The starting design is a helical minibinder of 65 residues, set against a GGDEF domain-containing protein from Streptomycetaceae. All structures and binding outcomes here come from computation rather than measurement.

Target sequence: MNDRDRREITVVRKNGFKAINDRFGHTAGGQVVITLAHRLQQWATAHRGVATRLGGDEFATLVHLPRHTAERELTALRAHMNRPVPHQDQLLPFTVSIGAAHTTDLPSHNYSALLHAADVAMYRVKTSAEAFPHLATADDATLTPVNGRRAGRPGTHTPGRVL

Starting design: SIEKVFEKLDPKVIERIKKILKKSKNLDEALTLLRKSKGKFSPEEFAKAQLIIAFIYIEEEEEEE

This is the structural model for those sequences.
């Protein structure tokens, strides 16, 4: 294991996208997505990394950060991402679900394994009442990515661990 | 390992990423080159290319120290 390997992938999904457009107009959801993309890019750049849009309301980063700061930085990321979005004299409410995977926590260090584990962790946050960011475990690395109902049910997919 | 980084990608996409890495000296330059060739990638391939390029440059930086 490379003890100096400090790569982390985060996966971020905006919750409640449909409700925002229904309440605030069809352009409101687009404004939220644009703002979230900029916020995530700011965070990723501050950690010498990149942010990208996976599609729809999902985003990912790959960043460099020491493992001992990972939980603190994810908490700060959640706070940064969850700030209300101004739109037409209103503040648009929303939340994000954040999952992450750090190379030191996983048996495999390739980007595909990190992305998979982070995605699983993000979907576990979606089902949590507290919605705190989840840092993936080794079990998360072995699971099939959650996409609605196809994974995360007993018997079809073993959910990752919640921190 | 480099081989696992390119896992599950079209060989043509892998070749494009390798060319970008050869022509660049840091992550910012590599991403600039990637954006110039964005039309040669599907949206999904482009997103993966960004992550892969960052993955490689961050790893190389750590190994050299």
């Amino acid at each position: 294991m490379n003890d100096r390997d400090r790569r982390e992938i985060t996966v971020v999904r905006k919750n409640g996208f449909k409700a925002i457009n229904d309440r605030f107009g069809h352009t409101a959801g687009g404004q939220v997505v644009i703002t979230l993309a900029h916020r995530l890019q700011q965070w990723a750049t501050a950690h010498r990394g990149v942010a990208t849009r996976l599609g729809g309301d999902e985003f990912a980063t790959l960043v460099h950060l020491p493992r001992h700061t990972a939980e603190r930085e994810l908490t700060a990321l959640r706070a940064h991402m969850n700030r209300p979005v101004p739109h037409q004299d209103q503040l648009l409410p929303f939340t994000v679900s954040i999952g992450a995977a750090h190379t030191t926590d996983l048996p495999s260090h390739n980007y595909s394994a990190l992305l998979h584990a982070a995605d699983v962790a993000m979907y576990r946050v979606k089902t949590s009442a507290e919605a705190f960011p989840h840092l993936a475990t080794a079990d998360d690395a072995t699971l099939t990515p959650v996409n609605g109902r196809r994974a995360g049910r007993p018997g079809t997919h073993t959910p990752g661990r919640v921190l | 390992s480099i081989e696992k980084v390119f896992e599950k990608l079209d060989p043509k996409v892998i070749e494009r990423i390798k060319k970008i890495l050869k022509k660049s000296k840091n992550l910012d330059e590599a991403l600039t080159l990637l954006r110039k060739s964005k039309g040669k990638f599907s949206p999904e391939e482009f997103a993966k290319a960004q992550l892969i390029i960052a993955f490689i440059y961050i790893e190389e930086e750590e190994e050299e120290e």

The binder lays its third helix across the target's strands. Its Ala47, Leu51 and Ala54 cover the target's Val50, Thr52, Ala60 and Leu62, while Leu27 and Leu31 reach Val50 from the second helix. Further along, binder Phe55 sits among the target's Arg7, Leu62 and Tyr111, and binder Glu59 forms a salt bridge with Arg7. Each variant is compared with the parent sequence, the best design up to that point.

## Variant 1: position 50

What is the expected binding outcome of changing glutamine 50 to lysine?

Result: Probably improved binding, and Lys50 is carried forward. In the binder's third helix, glutamine hydrogen-bonds to target Thr52. Lysine instead lies against target Val50 and bonds to the Ala51 backbone, a plausible fit for a greasy stem with a charged tip. The binder also shifts, bringing its Ile2 and Val5 onto target Leu54.

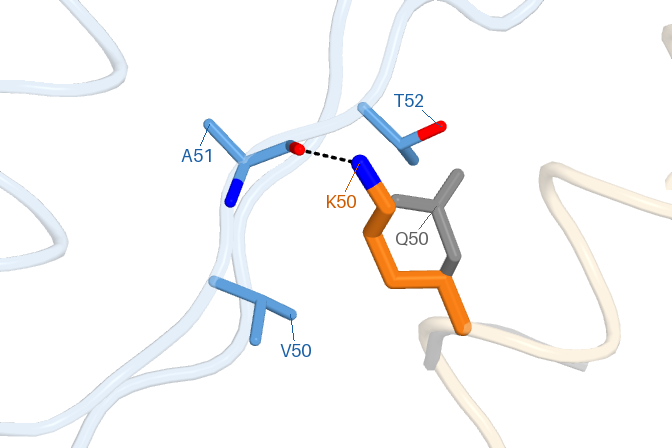
Glutamine 50 to lysine beside target Val50, Ala51 and Thr52, with the old side chain gray, the new one orange and target residues blue. Only one of the repeated predictions is pictured each time, with dashes for its possible hydrogen bonds; the text counts only contacts that most of the models share.

## Variant 2: positions 6, 47 and 51

Would I regret ordering phenylalanine 6 to methionine, alanine 47 to leucine and leucine 51 to tryptophan?

Result: Probably; predicted binding is far worse, with no reliable placement on the target. In the parent sequence, Phe6 touches target Leu115 and His116, while Ala47 and Leu51 both rest on target Thr52. Enlarging both may prop the helix off the strand.

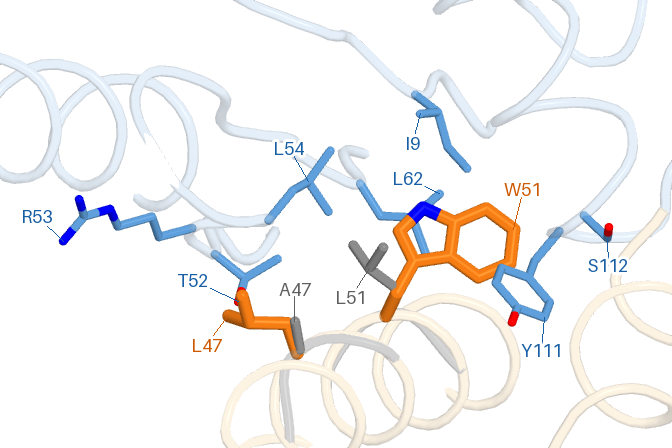
Leucine 51 to tryptophan and alanine 47 to leucine, overlaid on the parent's pose near target Thr52, Leu54 and Tyr111.

## Variant 3: positions 6, 55 and 58

Would phenylalanine 6 to glycine, phenylalanine 55 to asparagine and isoleucine 58 to tryptophan strengthen the grip?

Result: No, predicted binding stays roughly where it was, and the parent sequence stands. Gly6 lets go of the target. Asn55 gives up the ring's contacts with target Tyr111 and Leu114 but hydrogen-bonds to Arg7 and the His109 backbone. Trp58 extends to target Arg48 and Gly49, so gains may offset losses.

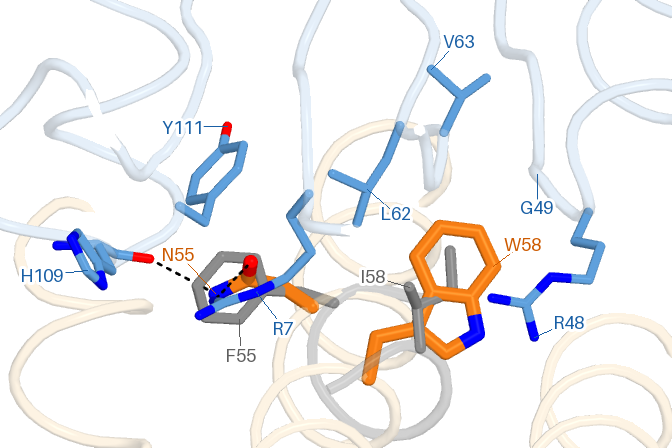
Isoleucine 58 to tryptophan and phenylalanine 55 to asparagine among target Arg7, Arg48, Leu62 and His109.

## Variant 4: positions 3, 50 and 52

Do glutamate 3 to asparagine, lysine 50 to methionine and isoleucine 52 to valine render the binder less effective?

Result: Yes, it is predicted to be less effective. Met50 still touches target Val50 but cannot donate lysine's hydrogen bond to the Ala51 backbone. Asn3 loses target Arg150, while Val52 keeps Tyr111. Either lost contact could matter.

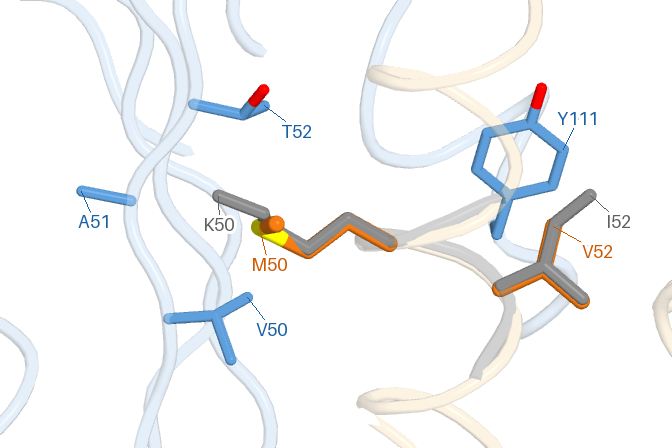
Lysine 50 to methionine and isoleucine 52 to valine, with target Val50, Ala51, Thr52 and Tyr111.

## Variant 5: positions 27, 44 and 51

How do leucine 27 to arginine, glutamate 44 to alanine and leucine 51 to phenylalanine affect binding strength?

Result: Predicted strength falls sharply, and the binding arrangement becomes uncertain. Glu44 has no lasting contact to lose. Likelier causes are a charge replacing the leucine against target Val50, or a rigid ring where Leu51 fits among target Thr52, Ala60 and Tyr111.

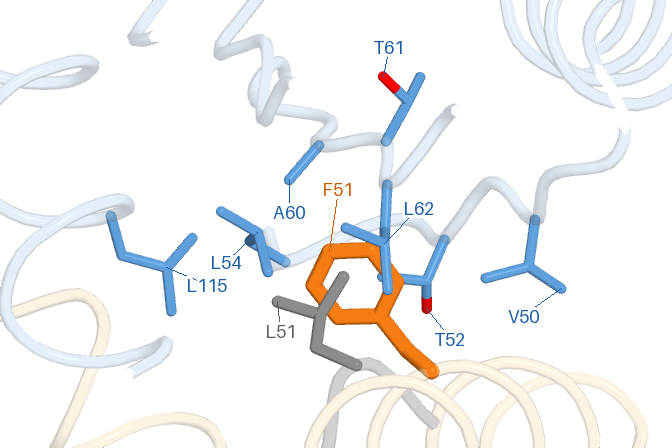
Leucine 51 to phenylalanine near target Thr52, Ala60 and Leu62.

## Variant 6: positions 1, 5 and 27

What should we expect from serine 1 to leucine, valine 5 to alanine and leucine 27 to lysine?

Result: Probably diminished binding. Ala5 loses valine's contacts with target Leu54 and Leu115, and Leu1 finds no steady partner. Lys27 leaves target Val50 to hydrogen-bond with the Arg48 backbone, which may not repay the lost hydrophobic contact.

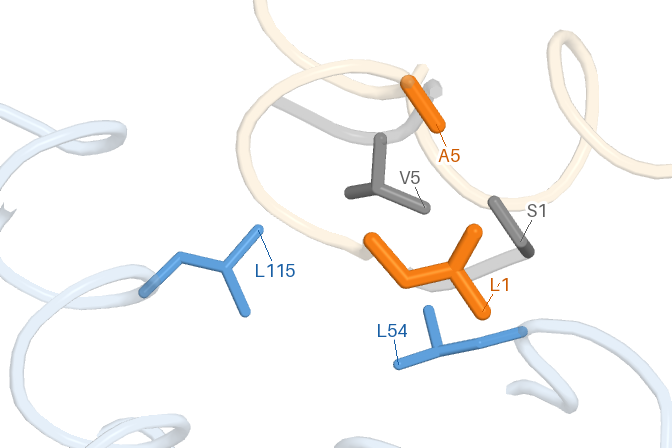
Valine 5 to alanine and serine 1 to leucine, with target Leu54 and Leu115.

## Variant 7: positions 31, 47 and 48

Would I regret ordering leucine 31 to valine, alanine 47 to histidine and lysine 48 to leucine?

Result: Probably; modelled binding is much worse, and no trustworthy complex emerges. Lys48 only grazes target Tyr111 in the parent sequence. Shortening Leu31 could uncover target Val50, and histidine may be too bulky where alanine meets target Thr52.

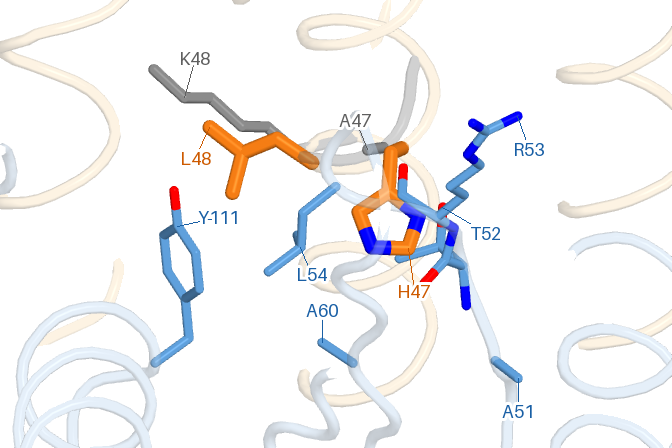
Alanine 47 to histidine and lysine 48 to leucine, overlaid on the parent's pose near target Thr52 and Tyr111.

## Variant 8: positions 4, 55 and 58

Would lysine 4 to glutamate, phenylalanine 55 to tryptophan and isoleucine 58 to methionine tighten the hold?

Result: Yes, predicted binding strengthens, and all three changes join the parent sequence. Trp55 meets the same target residues as phenylalanine with a broader ring, though a backbone hydrogen bond to Arg7 disappears. Met58 keeps isoleucine's neighbors, and Glu4 brushes target Asn110. As the binder shifts, its Glu62 gains a salt bridge to Arg7, while its Ile2 and Val5 leave target Leu54.

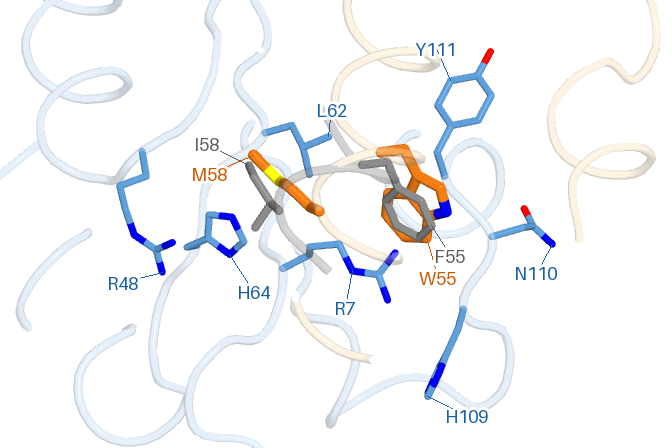
Phenylalanine 55 to tryptophan and isoleucine 58 to methionine among target Arg7, Leu62, His64 and Tyr111.

## Variant 9: position 55

Does returning tryptophan 55 to phenylalanine make the binder less effective?

Result: Yes, in the prediction it does. Phenylalanine regains the backbone bond to target Arg7 but misses His109, and binder Lys50 slips off target Thr52. This single change shows that tryptophan contributes here, probably by filling the site more fully.

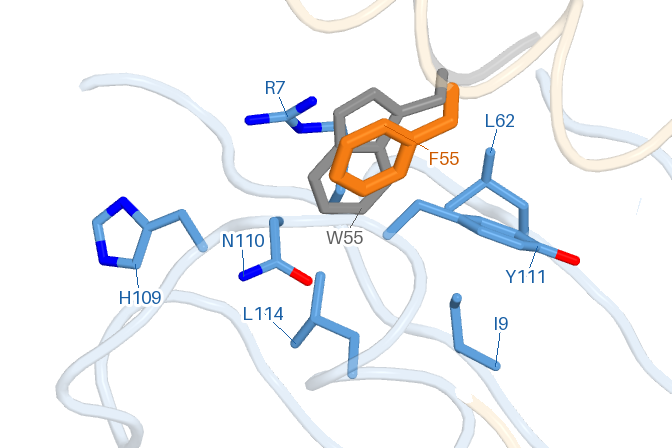
Tryptophan 55 to phenylalanine among target Arg7, His109, Tyr111 and Leu114.

## Variant 10: positions 4, 47 and 62

What is the impact of glutamate 4 to isoleucine, alanine 47 to methionine and glutamate 62 to valine?

Result: Computed binding strength decreases. Ile4 settles against target Asn110 and Met47 reaches target Leu54, but Val62 cannot keep glutamate's salt bridge to Arg7. That loss may outweigh the added contact, even though binder Glu59 now pairs with the arginine.

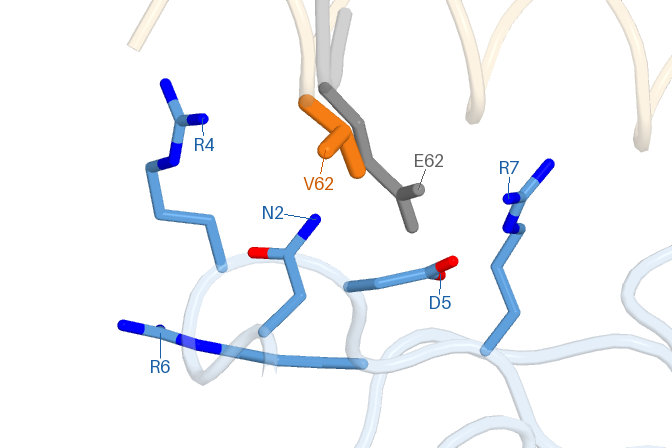
Glutamate 62 to valine beside target Arg4, Asp5, Arg6 and Arg7.

## Variant 11: position 52

What binding outcome is expected from isoleucine 52 to valine alone?

Result: Probably unchanged binding, so isoleucine stays. Both side chains touch target Tyr111, and the extra carbon seems dispensable. This suggests that the other changes caused the decline in variant 4, although its parent differed.

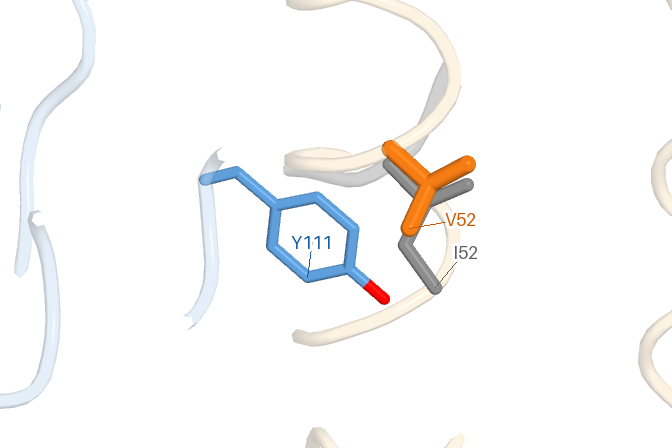
Isoleucine 52 to valine beside target Tyr111.

## Variant 12: positions 55, 58 and 62

Would I regret ordering tryptophan 55 to leucine, methionine 58 to leucine and glutamate 62 to glutamine?

Result: Probably; predicted binding drops steeply, with no dependable docking. All three original residues touch target Arg7. Leu55 offers neither a broad ring nor the side-chain hydrogen bonds available to asparagine, and Gln62 removes a charge, so this region may lose several supports at once.

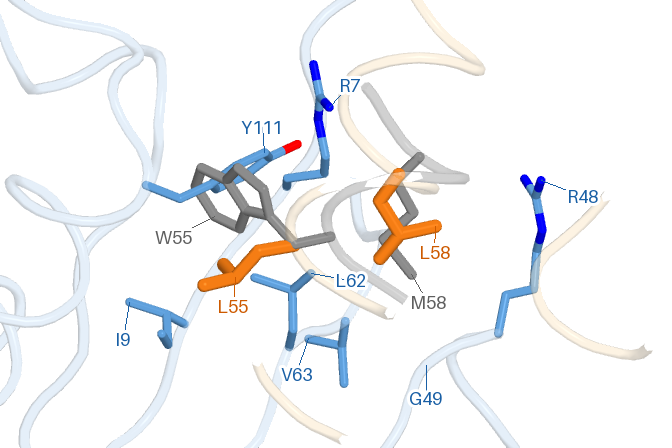
Tryptophan 55 to leucine and methionine 58 to leucine near target Arg7, Leu62 and Tyr111.

## Variant 13: positions 4, 52 and 54

Would glutamate 4 to methionine, isoleucine 52 to valine and alanine 54 to isoleucine strengthen the grip?

Result: No, the modelled grip is far weaker and the binder's position is in doubt. Val52 is tolerated alone, and Glu4 only skims target Asn110. Suspicion falls on binder position 54, where branched isoleucine may not fit alanine's space against target Val50.

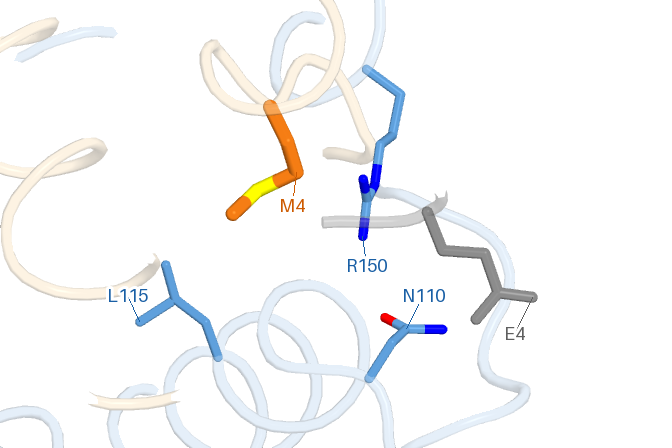
Glutamate 4 to methionine, overlaid on the parent's pose near target Asn110, Leu115 and Arg150.

## Variant 14: positions 4, 50 and 61

Do glutamate 4 to lysine, lysine 50 to glutamate and glutamate 61 to alanine leave the binder less effective?

Result: Yes, less effective by prediction. Like the original glutamine, Glu50 hydrogen-bonds to target Thr52 and lacks lysine's hold on Val50 and Ala51. Ala61 forfeits a salt bridge to target Arg48 and a hydrogen bond to His64. Lys4's closer contact with target Asn110 apparently cannot compensate.

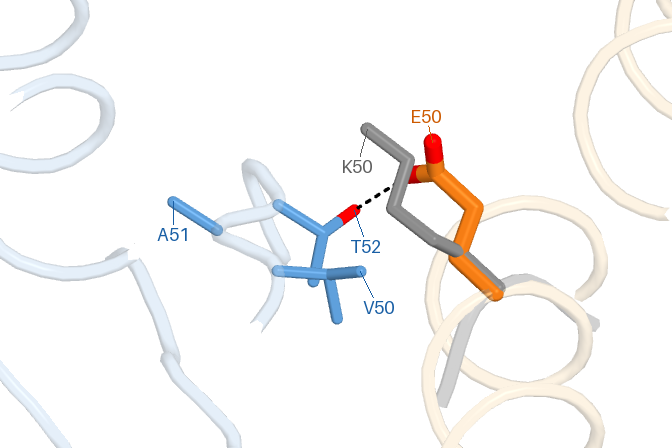
Lysine 50 to glutamate beside target Val50, Ala51 and Thr52.

## Variant 15: positions 4, 51 and 59

What happens to binding strength with glutamate 4 to lysine, leucine 51 to lysine and glutamate 59 to serine?

Result: It is predicted to fall a long way, leaving no credible bound structure. Lys51 may bury a charge where leucine meets target Thr52 and Tyr111. Ser59 also removes an acidic neighbor of target Arg7, so the cause remains open.

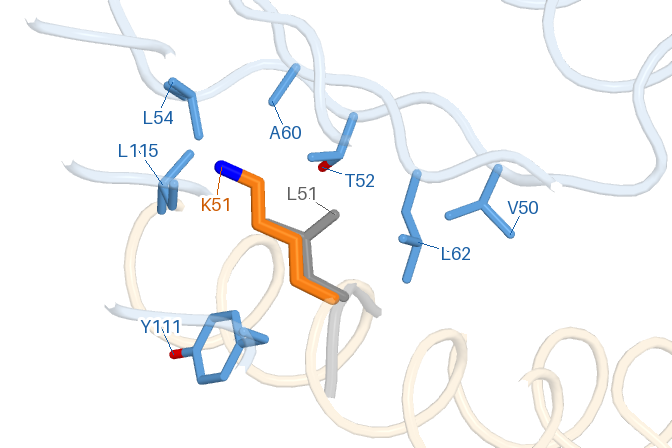
Leucine 51 to lysine, overlaid on the parent's pose near target Thr52, Ala60 and Tyr111.

## Variant 16: positions 5, 24 and 65

What is the expected outcome of valine 5 to proline, serine 24 to threonine and glutamate 65 to glutamine?

Result: Probably improved binding, and all three changes are kept. Pro5 rests on target Tyr111, which valine only grazes, and binder Glu4 gains hydrogen bonds to the Tyr111 and Ser112 backbones. Proline may steady this loop, though its effect is not isolated. Thr24 stays off the target, and Gln65 lightly touches target Asp3, Arg4 and Arg6.

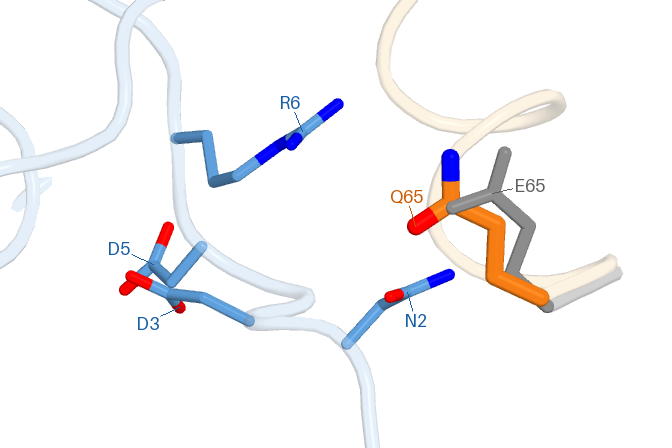
Glutamate 65 to glutamine near target Asp3, Asp5 and Arg6.

## What this target wants

The best design is variant 16, which combines the changes from variants 1, 8 and 16. It has a confidently modelled interface and is predicted to bind far better than the starting design.

Final design: SIEEPFEKLDPKVIERIKKILKKTKNLDEALTLLRKSKGKFSPEEFAKAKLIIAWIYMEEEEEEQ

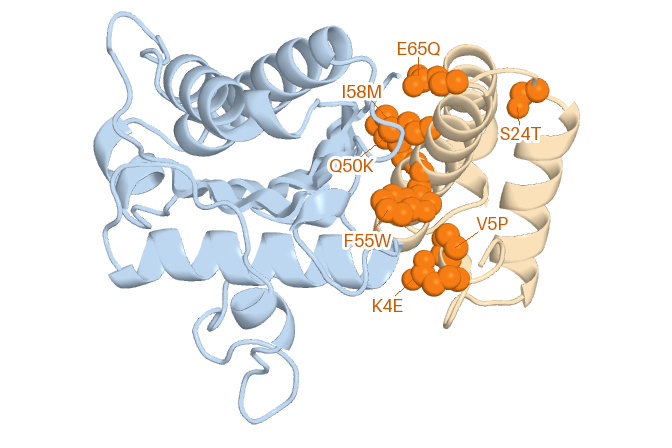
The whole final complex, with the target pale blue, the binder pale orange and side chains that differ from the start as orange spheres.

The predictions favor a binder whose third helix lies close against the target's strands. The clearest preferences, each tested alone, are Lys50 over glutamine, reaching the target's Ala51 backbone, and Trp55 over phenylalanine, between the target's Arg7 and Tyr111. Binder position 52 accepts isoleucine or valine.

The remaining preferences are inferred from combined changes. They favor small alanines at binder positions 47 and 54, leucines at 27, 31 and 51, and a hydrophobic residue such as methionine at 58. At the edges, binder Glu61 and Glu62 pair with target Arg48 and Arg7, while binder Glu4 and Pro5 hold the start of the target's Tyr111 helix.

Predicted binding suffers in variants that enlarge those alanines, put a ring or a charge at binder position 51, make position 27 basic, or remove the acids at 61 or 62, so these are the changes to avoid.